# Designing a minibinder against outer membrane protein X

The target was outer membrane protein X from Gammaproteobacteria: MKKVSLGMLVAATLMSSGAMAESNTLSLGYAQSDVEGFKDIRGVNLQYRYELDSPLSVLGSFTYISGDDDQDYYVASDAVHNSIDVKYYSLMVGPAYRLNEYVSLYALGGIAHTKADVDTTWVNAGDYYVGRDSLSEKSTDFAWGAGVQFNPTEELAINVGYEGTNVDIAGSRSINGFNVGVGYRF

The starting binder, and first baseline, was: EPEFEFDPTNPKDPPKRAKFAAQIALPFIFNGISPEEMAEFLKKFFPDGKGYYYYFDGYKLVKK

This is the structural model for those sequences.
């Protein structure tokens, strides 16, 4: 045999790891946060947990959520339209602690990046000329989180978590949310 | 000498109004200012939304 394929090498590694009392959990979930002064934003949460033969382990979390809104109003007879978009990203890491075979707790710290955009259109009533402009605000802040992972079986994970941050978007305001997910432990 | 005329029927005027409206949008929206309140605020700067009038600071007053 002149060469070992990458696929065979990966398979052999995974088989060997299965005998070493370690586990990995990959979870995908729904996330929803409240942005103070705006509407709820929604998206996804991805978590990865690496356990060894210890009650203490490491968990990472990535969240992407967004929301938009529209409004119209008239300045005298001219029409104005605002299109608002908020996007939120977080990346956190922290300890997880296994209380028993069914329940673990975790705590996270990291960063969040929030972007709010507006696109404004102004239409003159009499001649339908159109003006357009846009503006954005961004904030990068410390984020924190905490949650619970349930293992009804050795291979199934159910996560329920919280995350929060404070941002400087149109002034100081908070963003707080939850996530619920399902994972596979291997 | 005046270098330009502010003409509310000019295609360039609505971009200036859109810019001003965009600048207040996030602060006003996130602090609970309604669209109606934003309209009343902007009306102070653009009292004829048809663009018949222009601030004169060396500019021509235009009516259409």
């Amino acid at each position: 045999m002149k060469k070992v394929s990458l696929g065979m090498l990966v398979a052999a590694t995974l088989m060997s790891s299965g005998a070493m009392a370690e586990s990995n959990t990959l979870s995908l979930g729904y996330a929803q946060s409240d942005v103070e002064g705006f509407k709820d934003i929604r998206g996804v949460n991805l978590q990865y947990r690496y356990e060894l033969d210890s009650p203490l382990s490491v968990l990472g979390s990535f969240t992407y959520i967004s929301g938009d809104d529209d409004q119209d109003y008239y300045v005298a007879s001219d029409a104005v339209h605002n299109s608002i978009d908020v996007k939120y990203y977080s990346l956190m890491v922290g300890p997880a602690y296994r209380l028993n075979e069914y329940v673990s707790l975790y705590a996270l710290g990291g960063i969040a990046h929030t972007k709010a955009d507006v696109d404004t259109t102004w239409v003159n009533a009499g001649d339908y000329y159109v003006g357009r402009d846009s503006l954005s605000e961004k904030s990068t802040d410390f984020a924190w989180g905490a949650g619970v992972q349930f293992n009804p079986t050795e291979e199934l994970a159910i996560n329920v978590g919280y995350e929060g941050t404070n941002v400087d978007i149109a002034g100081s305001r908070s963003i707080n949310g939850f996530n619920v997910g399902v994972g596979y432990r291997f | 000498e005046p270098e330009f005329e502010f003409d509310p029927t000019n295609p360039k005027d609505p971009p200036k109004r859109a810019k001003f409206a965009a600048q207040i949008a996030l602060p006003f929206i996130f602090n609970g200012i309604s669209p109606e309140e934003m309209a009343e605020f902007l009306k102070k700067f653009f009292p004829d939304g048809k663009g018949y009038y222009y601030y004169f600071d060396g500019y021509k007053l235009v009516k259409k």

All structures and binding effects described here were predicted by computation, not measured.

## The first helix and the target's strands

The first variant combined the binder replacements Ala22Val and Leu26Phe. Ala22 had grazed target Val118, Thr120, Asp133 and Leu135, while Leu26 lay against target Ala116, Val118 and Glu137. The predicted verdict was reduced binding, so the baseline stayed. Both larger side chains reached more of the target, but binder Phe30 lost target Ile169, suggesting that the added bulk displaced a neighbour.

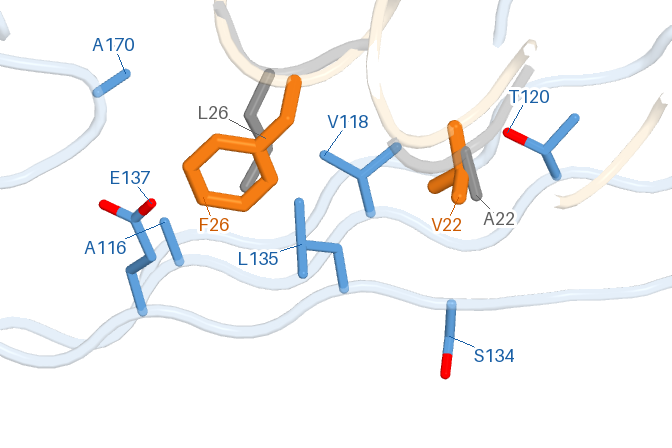
Leu26Phe and Ala22Val near target Val118, Thr120 and Leu135, with old side chains gray, new ones orange and target residues blue. Dashes in these pictures mark polar contacts in a single prediction; the text counts only contacts that most of the models share.

Next came Pro15Glu and Ile29Ser. Pro15 had rested on target Gly131, and Ile29 on target Gln71 and Ile84. The pair strengthened predicted binding and became the baseline. Ser29 hydrogen-bonded to Gln71, Glu15 only brushed the target, and binder Lys12 gained a salt bridge to target Asp78. A hydroxyl plausibly suited the glutamine's amide, although neither replacement was tested alone.

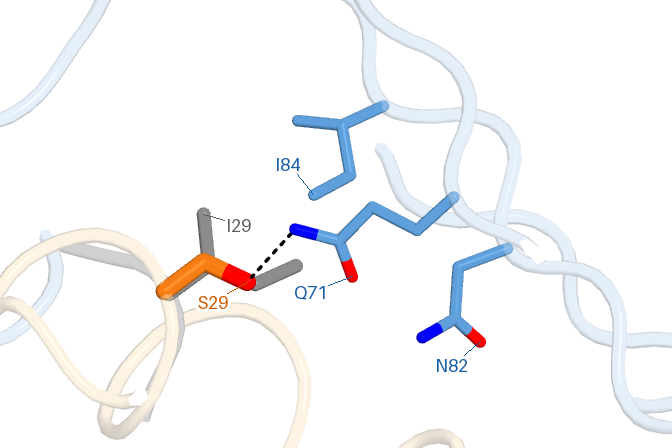
Ile29Ser beside target Gln71, Asn82 and Ile84.

Phe30Gln was paired with Tyr54Trp. Phe30 had nestled among target Phe38, Ile169, Ala170 and Arg173, whereas Tyr54, on a binder strand, had no lasting target contact. In the prediction this looked like a far worse binder than the baseline, and it was dropped. The variant could not be placed reliably on the target, probably because glutamine could not replace an aromatic ring in a largely hydrophobic site.

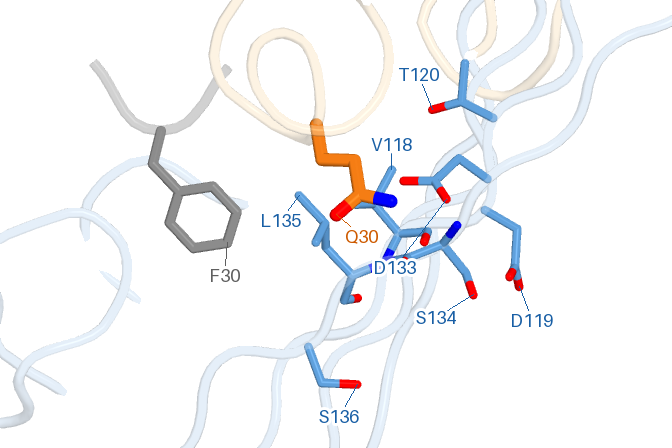
Phe30Gln, with the variant laid onto the baseline's pose and target Val118, Thr120 and Leu135 drawn.

## The Tyr73 and Ala170 patches of the target

Leu42Met and Phe46Tyr altered the binder's second helix and the following loop. Leu42 had touched target Tyr73 and Val75, and Phe46 target Trp122. The variant was expected to bind about as before, and the baseline was kept. Both new residues preserved those contacts, and Met42 also reached Trp122, so similar side chains seemed to be tolerated here.

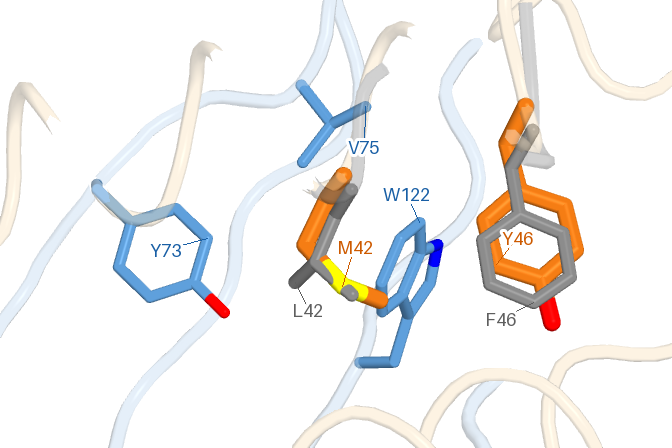
Leu42Met and Phe46Tyr with target Tyr73, Val75 and Trp122.

Another variant carried Pro27Phe, Asn31Asp and Leu42Phe. Pro27 and Asn31 had skimmed target Ala170, with Asn31 also near target Arg173, while Leu42 sat on target Tyr73 and Val75. Modelled binding moved sharply downward, and the variant was set aside. Phe27 met Ala170, Asp31 formed a salt bridge with Arg173, and Phe42 kept leucine's partners. Losses elsewhere, including binder Leu26 against target Ala116, hinted at a shifted first helix, but the contacts did not identify a cause.

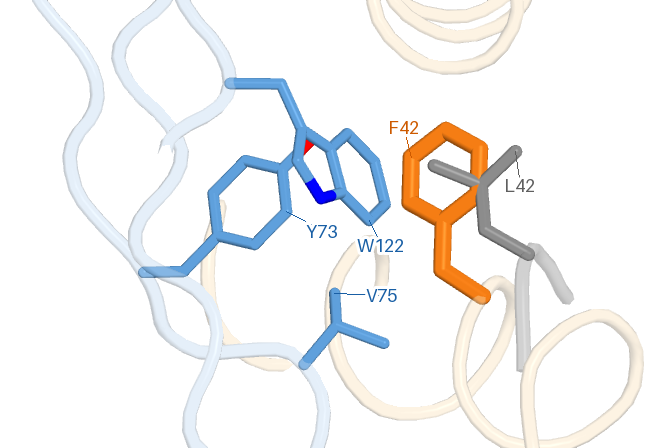
Leu42Phe with target Tyr73, Val75 and Trp122.

Ala22Val returned alongside Pro27Tyr and Lys43Glu. In this baseline Ala22 touched target Asp133 and Leu135, while Pro27 and Lys43 grazed target Ala170 and Val75, respectively. The computed result looked like an improvement, and all three were carried forward. Val22 spread across target Val118 to Thr120 and Asp133 to Leu135. Tyr27 leaned on Ala170 and hydrogen-bonded to target Glu137, while Glu43 stayed peripheral. Fuller packing and the new hydrogen bond probably helped, though their shares could not be separated.

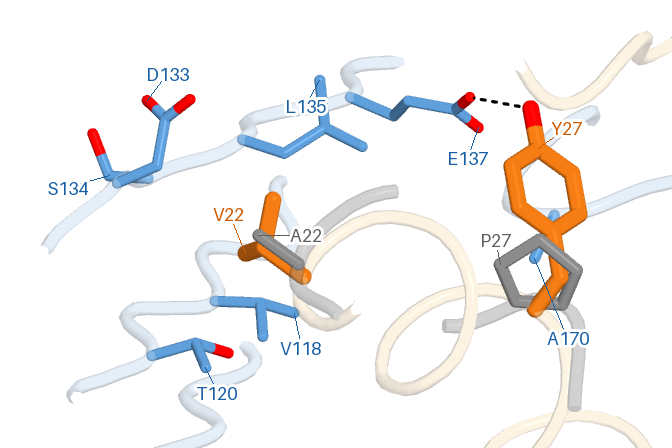
Ala22Val and Pro27Tyr with target Val118, Thr120, Leu135, Glu137 and Ala170.

## The two ends of the first helix

Pro14Met was tried with Ala39Gly. Pro14 had fitted against target Trp122, Asn124 and Tyr129 to Gly131, and Ala39 against target Tyr73. The prediction was reduced binding, and neither was kept. Met14 lost Val130 and Gly131, and Gly39 scarcely reached Tyr73. A flexible chain may have fitted less snugly than proline's compact ring, and glycine may have loosened the second helix.

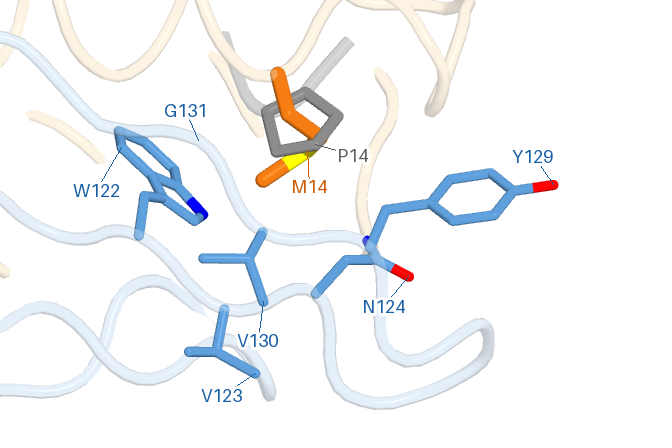
Pro14Met with target Trp122, Asn124 and Tyr129 to Gly131.

Val22Ala, Leu26Ala and Phe30Leu followed. Val22 had spanned the strands bearing target Thr120 and Leu135, and Leu26 had touched target Val118, Leu135, Glu137 and Ala170. Phe30 had occupied a site that included target Val35, Phe38, Ile84 and Val86. The replacements greatly weakened predicted binding and were discarded. No dependable binding arrangement emerged, presumably because shrinking all three removed too much hydrophobic surface.

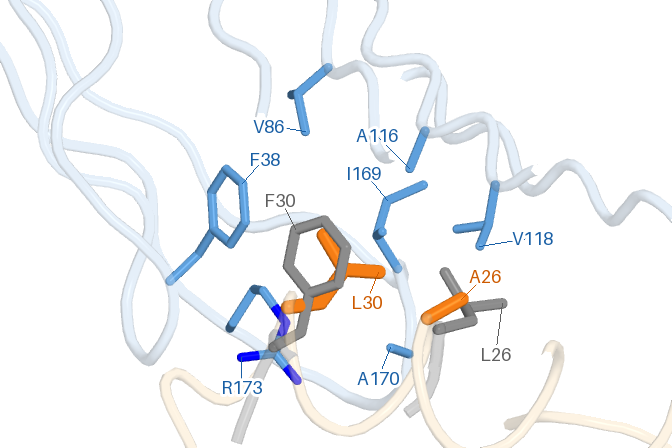
Phe30Leu and Leu26Ala, laid onto the baseline's pose, with target Phe38, Val86, Val118 and Ile169.

Pro14Asp and Leu26Phe changed the proline beside target Trp122 and the leucine beside target Val118. The modelled variant looked like a much poorer binder, and the baseline stood. Asp14 hydrogen-bonded to target Asn124 but lost Trp122, Val130 and Gly131. Phe26 reached target Ile169 while binder Phe30 again lost it, suggesting that the rings competed for space.

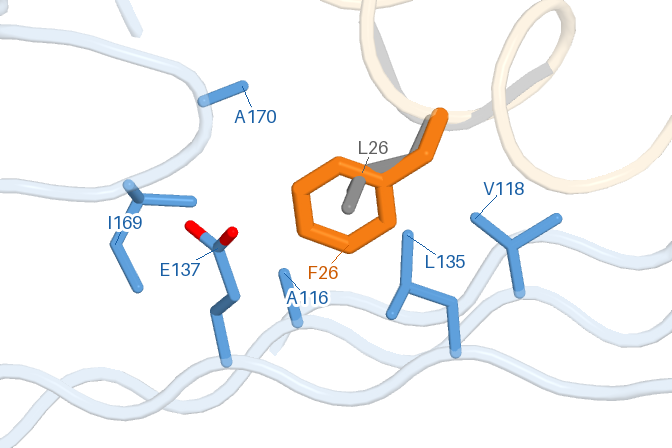
Leu26Phe with target Ala116, Val118, Leu135 and Ile169.

Leu26Val came with Leu42Lys. Leu26 had lain against target Val118 and Leu135, and Leu42 against target Tyr73 and Val75. This variant was expected to bind far less readily and was not adopted. Its position on the target was too uncertain to assign contacts. Valine may have been too short, and lysine's charge may have been costly on a largely nonpolar patch.

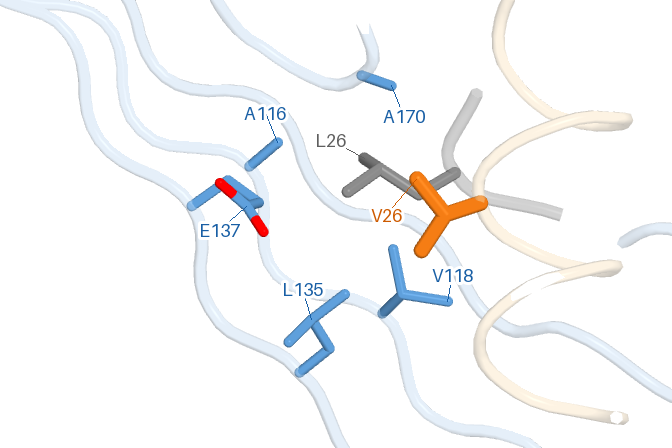
Leu26Val with target Val118, Leu135, Glu137 and Ala170.

## The target strands around Trp122 and Leu135

Pro14Asp was then combined with Lys44Glu. Pro14 had covered the target patch around Trp122 and Tyr129, while Lys44, in the second helix, made no consistent contact. Computed binding moved steeply downward, leaving the baseline in place. Asp14 again bonded to target Asn124 and kept Tyr129 but gave up proline's other contacts, and binder Tyr27 lost its bond to target Glu137. Since Glu44 also stayed off the target, aspartate was the likelier cause.

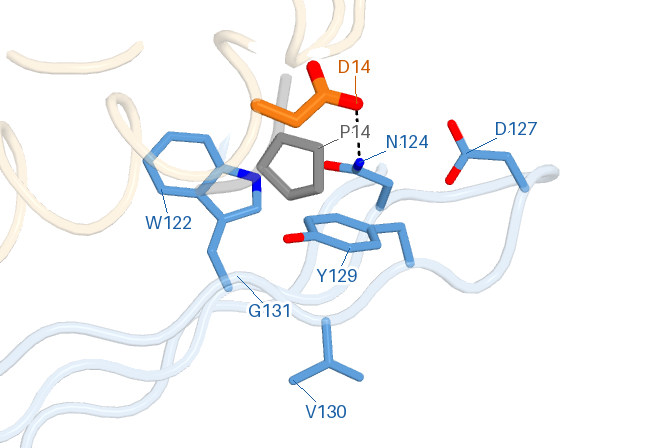
Pro14Asp with target Trp122, Asn124, Tyr129 and Val130.

Pro14Glu and Glu15Thr replaced neighbours that had both touched target Gly131. In the model this looked like a large step backward, and neither was retained. Glu14 hydrogen-bonded to target Asn124 and touched Tyr129 but lost Trp122, Val130 and Gly131, while Thr15 made only glancing contact. Once more, a polar bond seemed a poor substitute for proline's fit.

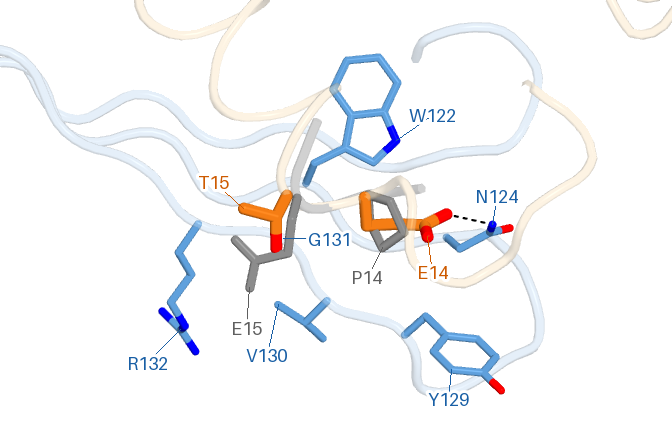
Pro14Glu and Glu15Thr with target Trp122, Asn124, Tyr129 and Gly131.

Gln23Lys and Ala25Val lay midway along the first helix, where Gln23 had touched target Leu135 and Ala25 target Asn82. The predicted verdict was greatly reduced binding, so the baseline held. Both contacts survived and Val25 added target Val118, but binder Pro14 and Ala18 lost target Gly131. Valine's branching or lysine's charge may have unsettled the helix, though the contacts did not explain so large a drop.

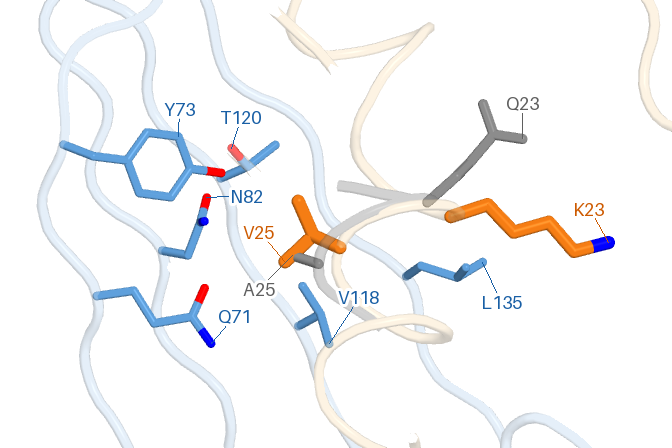
Ala25Val and Gln23Lys with target Asn82, Val118 and Leu135.

Pro14Asp and Leu26Phe reappeared with Phe41Val. Pro14 had adjoined target Trp122 and Tyr129, Leu26 had adjoined target Val118, and Phe41 had no stable target partner. The combination greatly weakened modelled binding and was dropped. Asp14 bonded to target Asn124 but left both aromatic residues, Phe26 added target Ala116, and Val41 stayed off the target. Binder Phe30 lost target Ile169, again consistent with crowding.

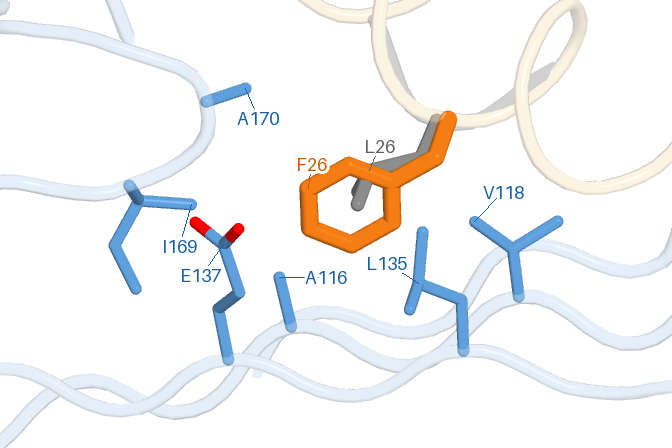
Leu26Phe with target Ala116, Val118, Glu137 and Ile169.

Lys12Asn was paired with Gln23Glu. Lys12, in the loop before the first helix, had brushed target Asn124, and Gln23 had rested on target Leu135. The variant looked like a worse binder in the prediction and was not kept. Asn12 made a backbone hydrogen bond with Asn124, but Glu23 hardly reached Leu135. That looser contact, or added negative charge near the target's acidic residues, may have been responsible.

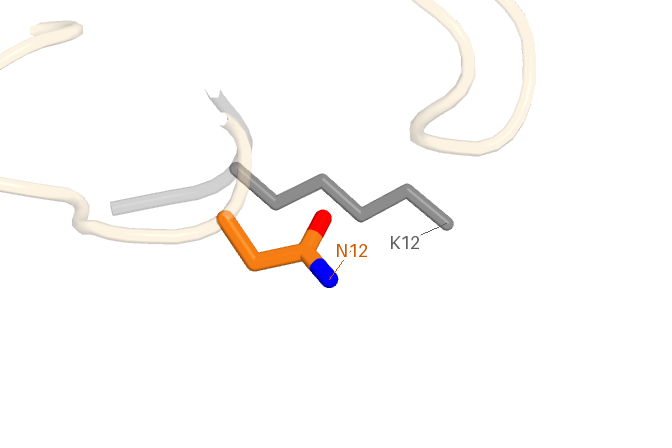
Lys12Asn, with no target residue close enough to be drawn.

## The interface as a whole

The best design carried Pro15Glu, Ala22Val, Pro27Tyr, Ile29Ser and Lys43Glu. It had a confidently modelled interface and was predicted to bind far better than the start.

Its sequence was: EPEFEFDPTNPKDPEKRAKFAVQIALYFSFNGISPEEMAEFLEKFFPDGKGYYYYFDGYKLVKK

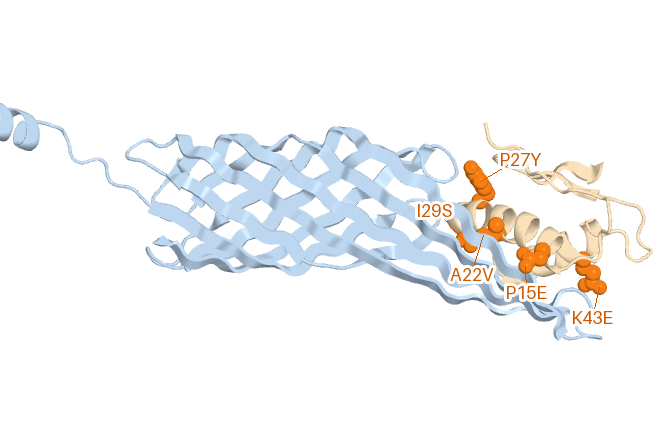
The final complex, with the target pale blue, the binder pale orange and side chains that differ from the start as orange spheres.

The predictions favored a first helix with closely fitted nonpolar side chains: Pro14 against target Trp122 and Tyr129, Val22 across the strands, Leu26 by target Val118, and Phe30 in the hydrophobic site around target Phe38. Hydroxyl groups complemented them, with Tyr27 bonding to target Glu137 and Ser29 to target Gln71, while binder Arg17, never varied, paired with target Asp78. In the second helix, leucine or methionine at position 42 covered target Tyr73 and Val75, and either phenylalanine or tyrosine at loop position 46 met target Trp122.

The predictions disfavored variants with acidic residues or methionine at binder position 14, larger or smaller residues at 26, no aromatic ring at 30, a charge at 23, or lysine or phenylalanine at 42. Because replacements always came in groups, these preferences remained inferences. Across the variants, preserving the existing fit appeared to matter more than adding a contact.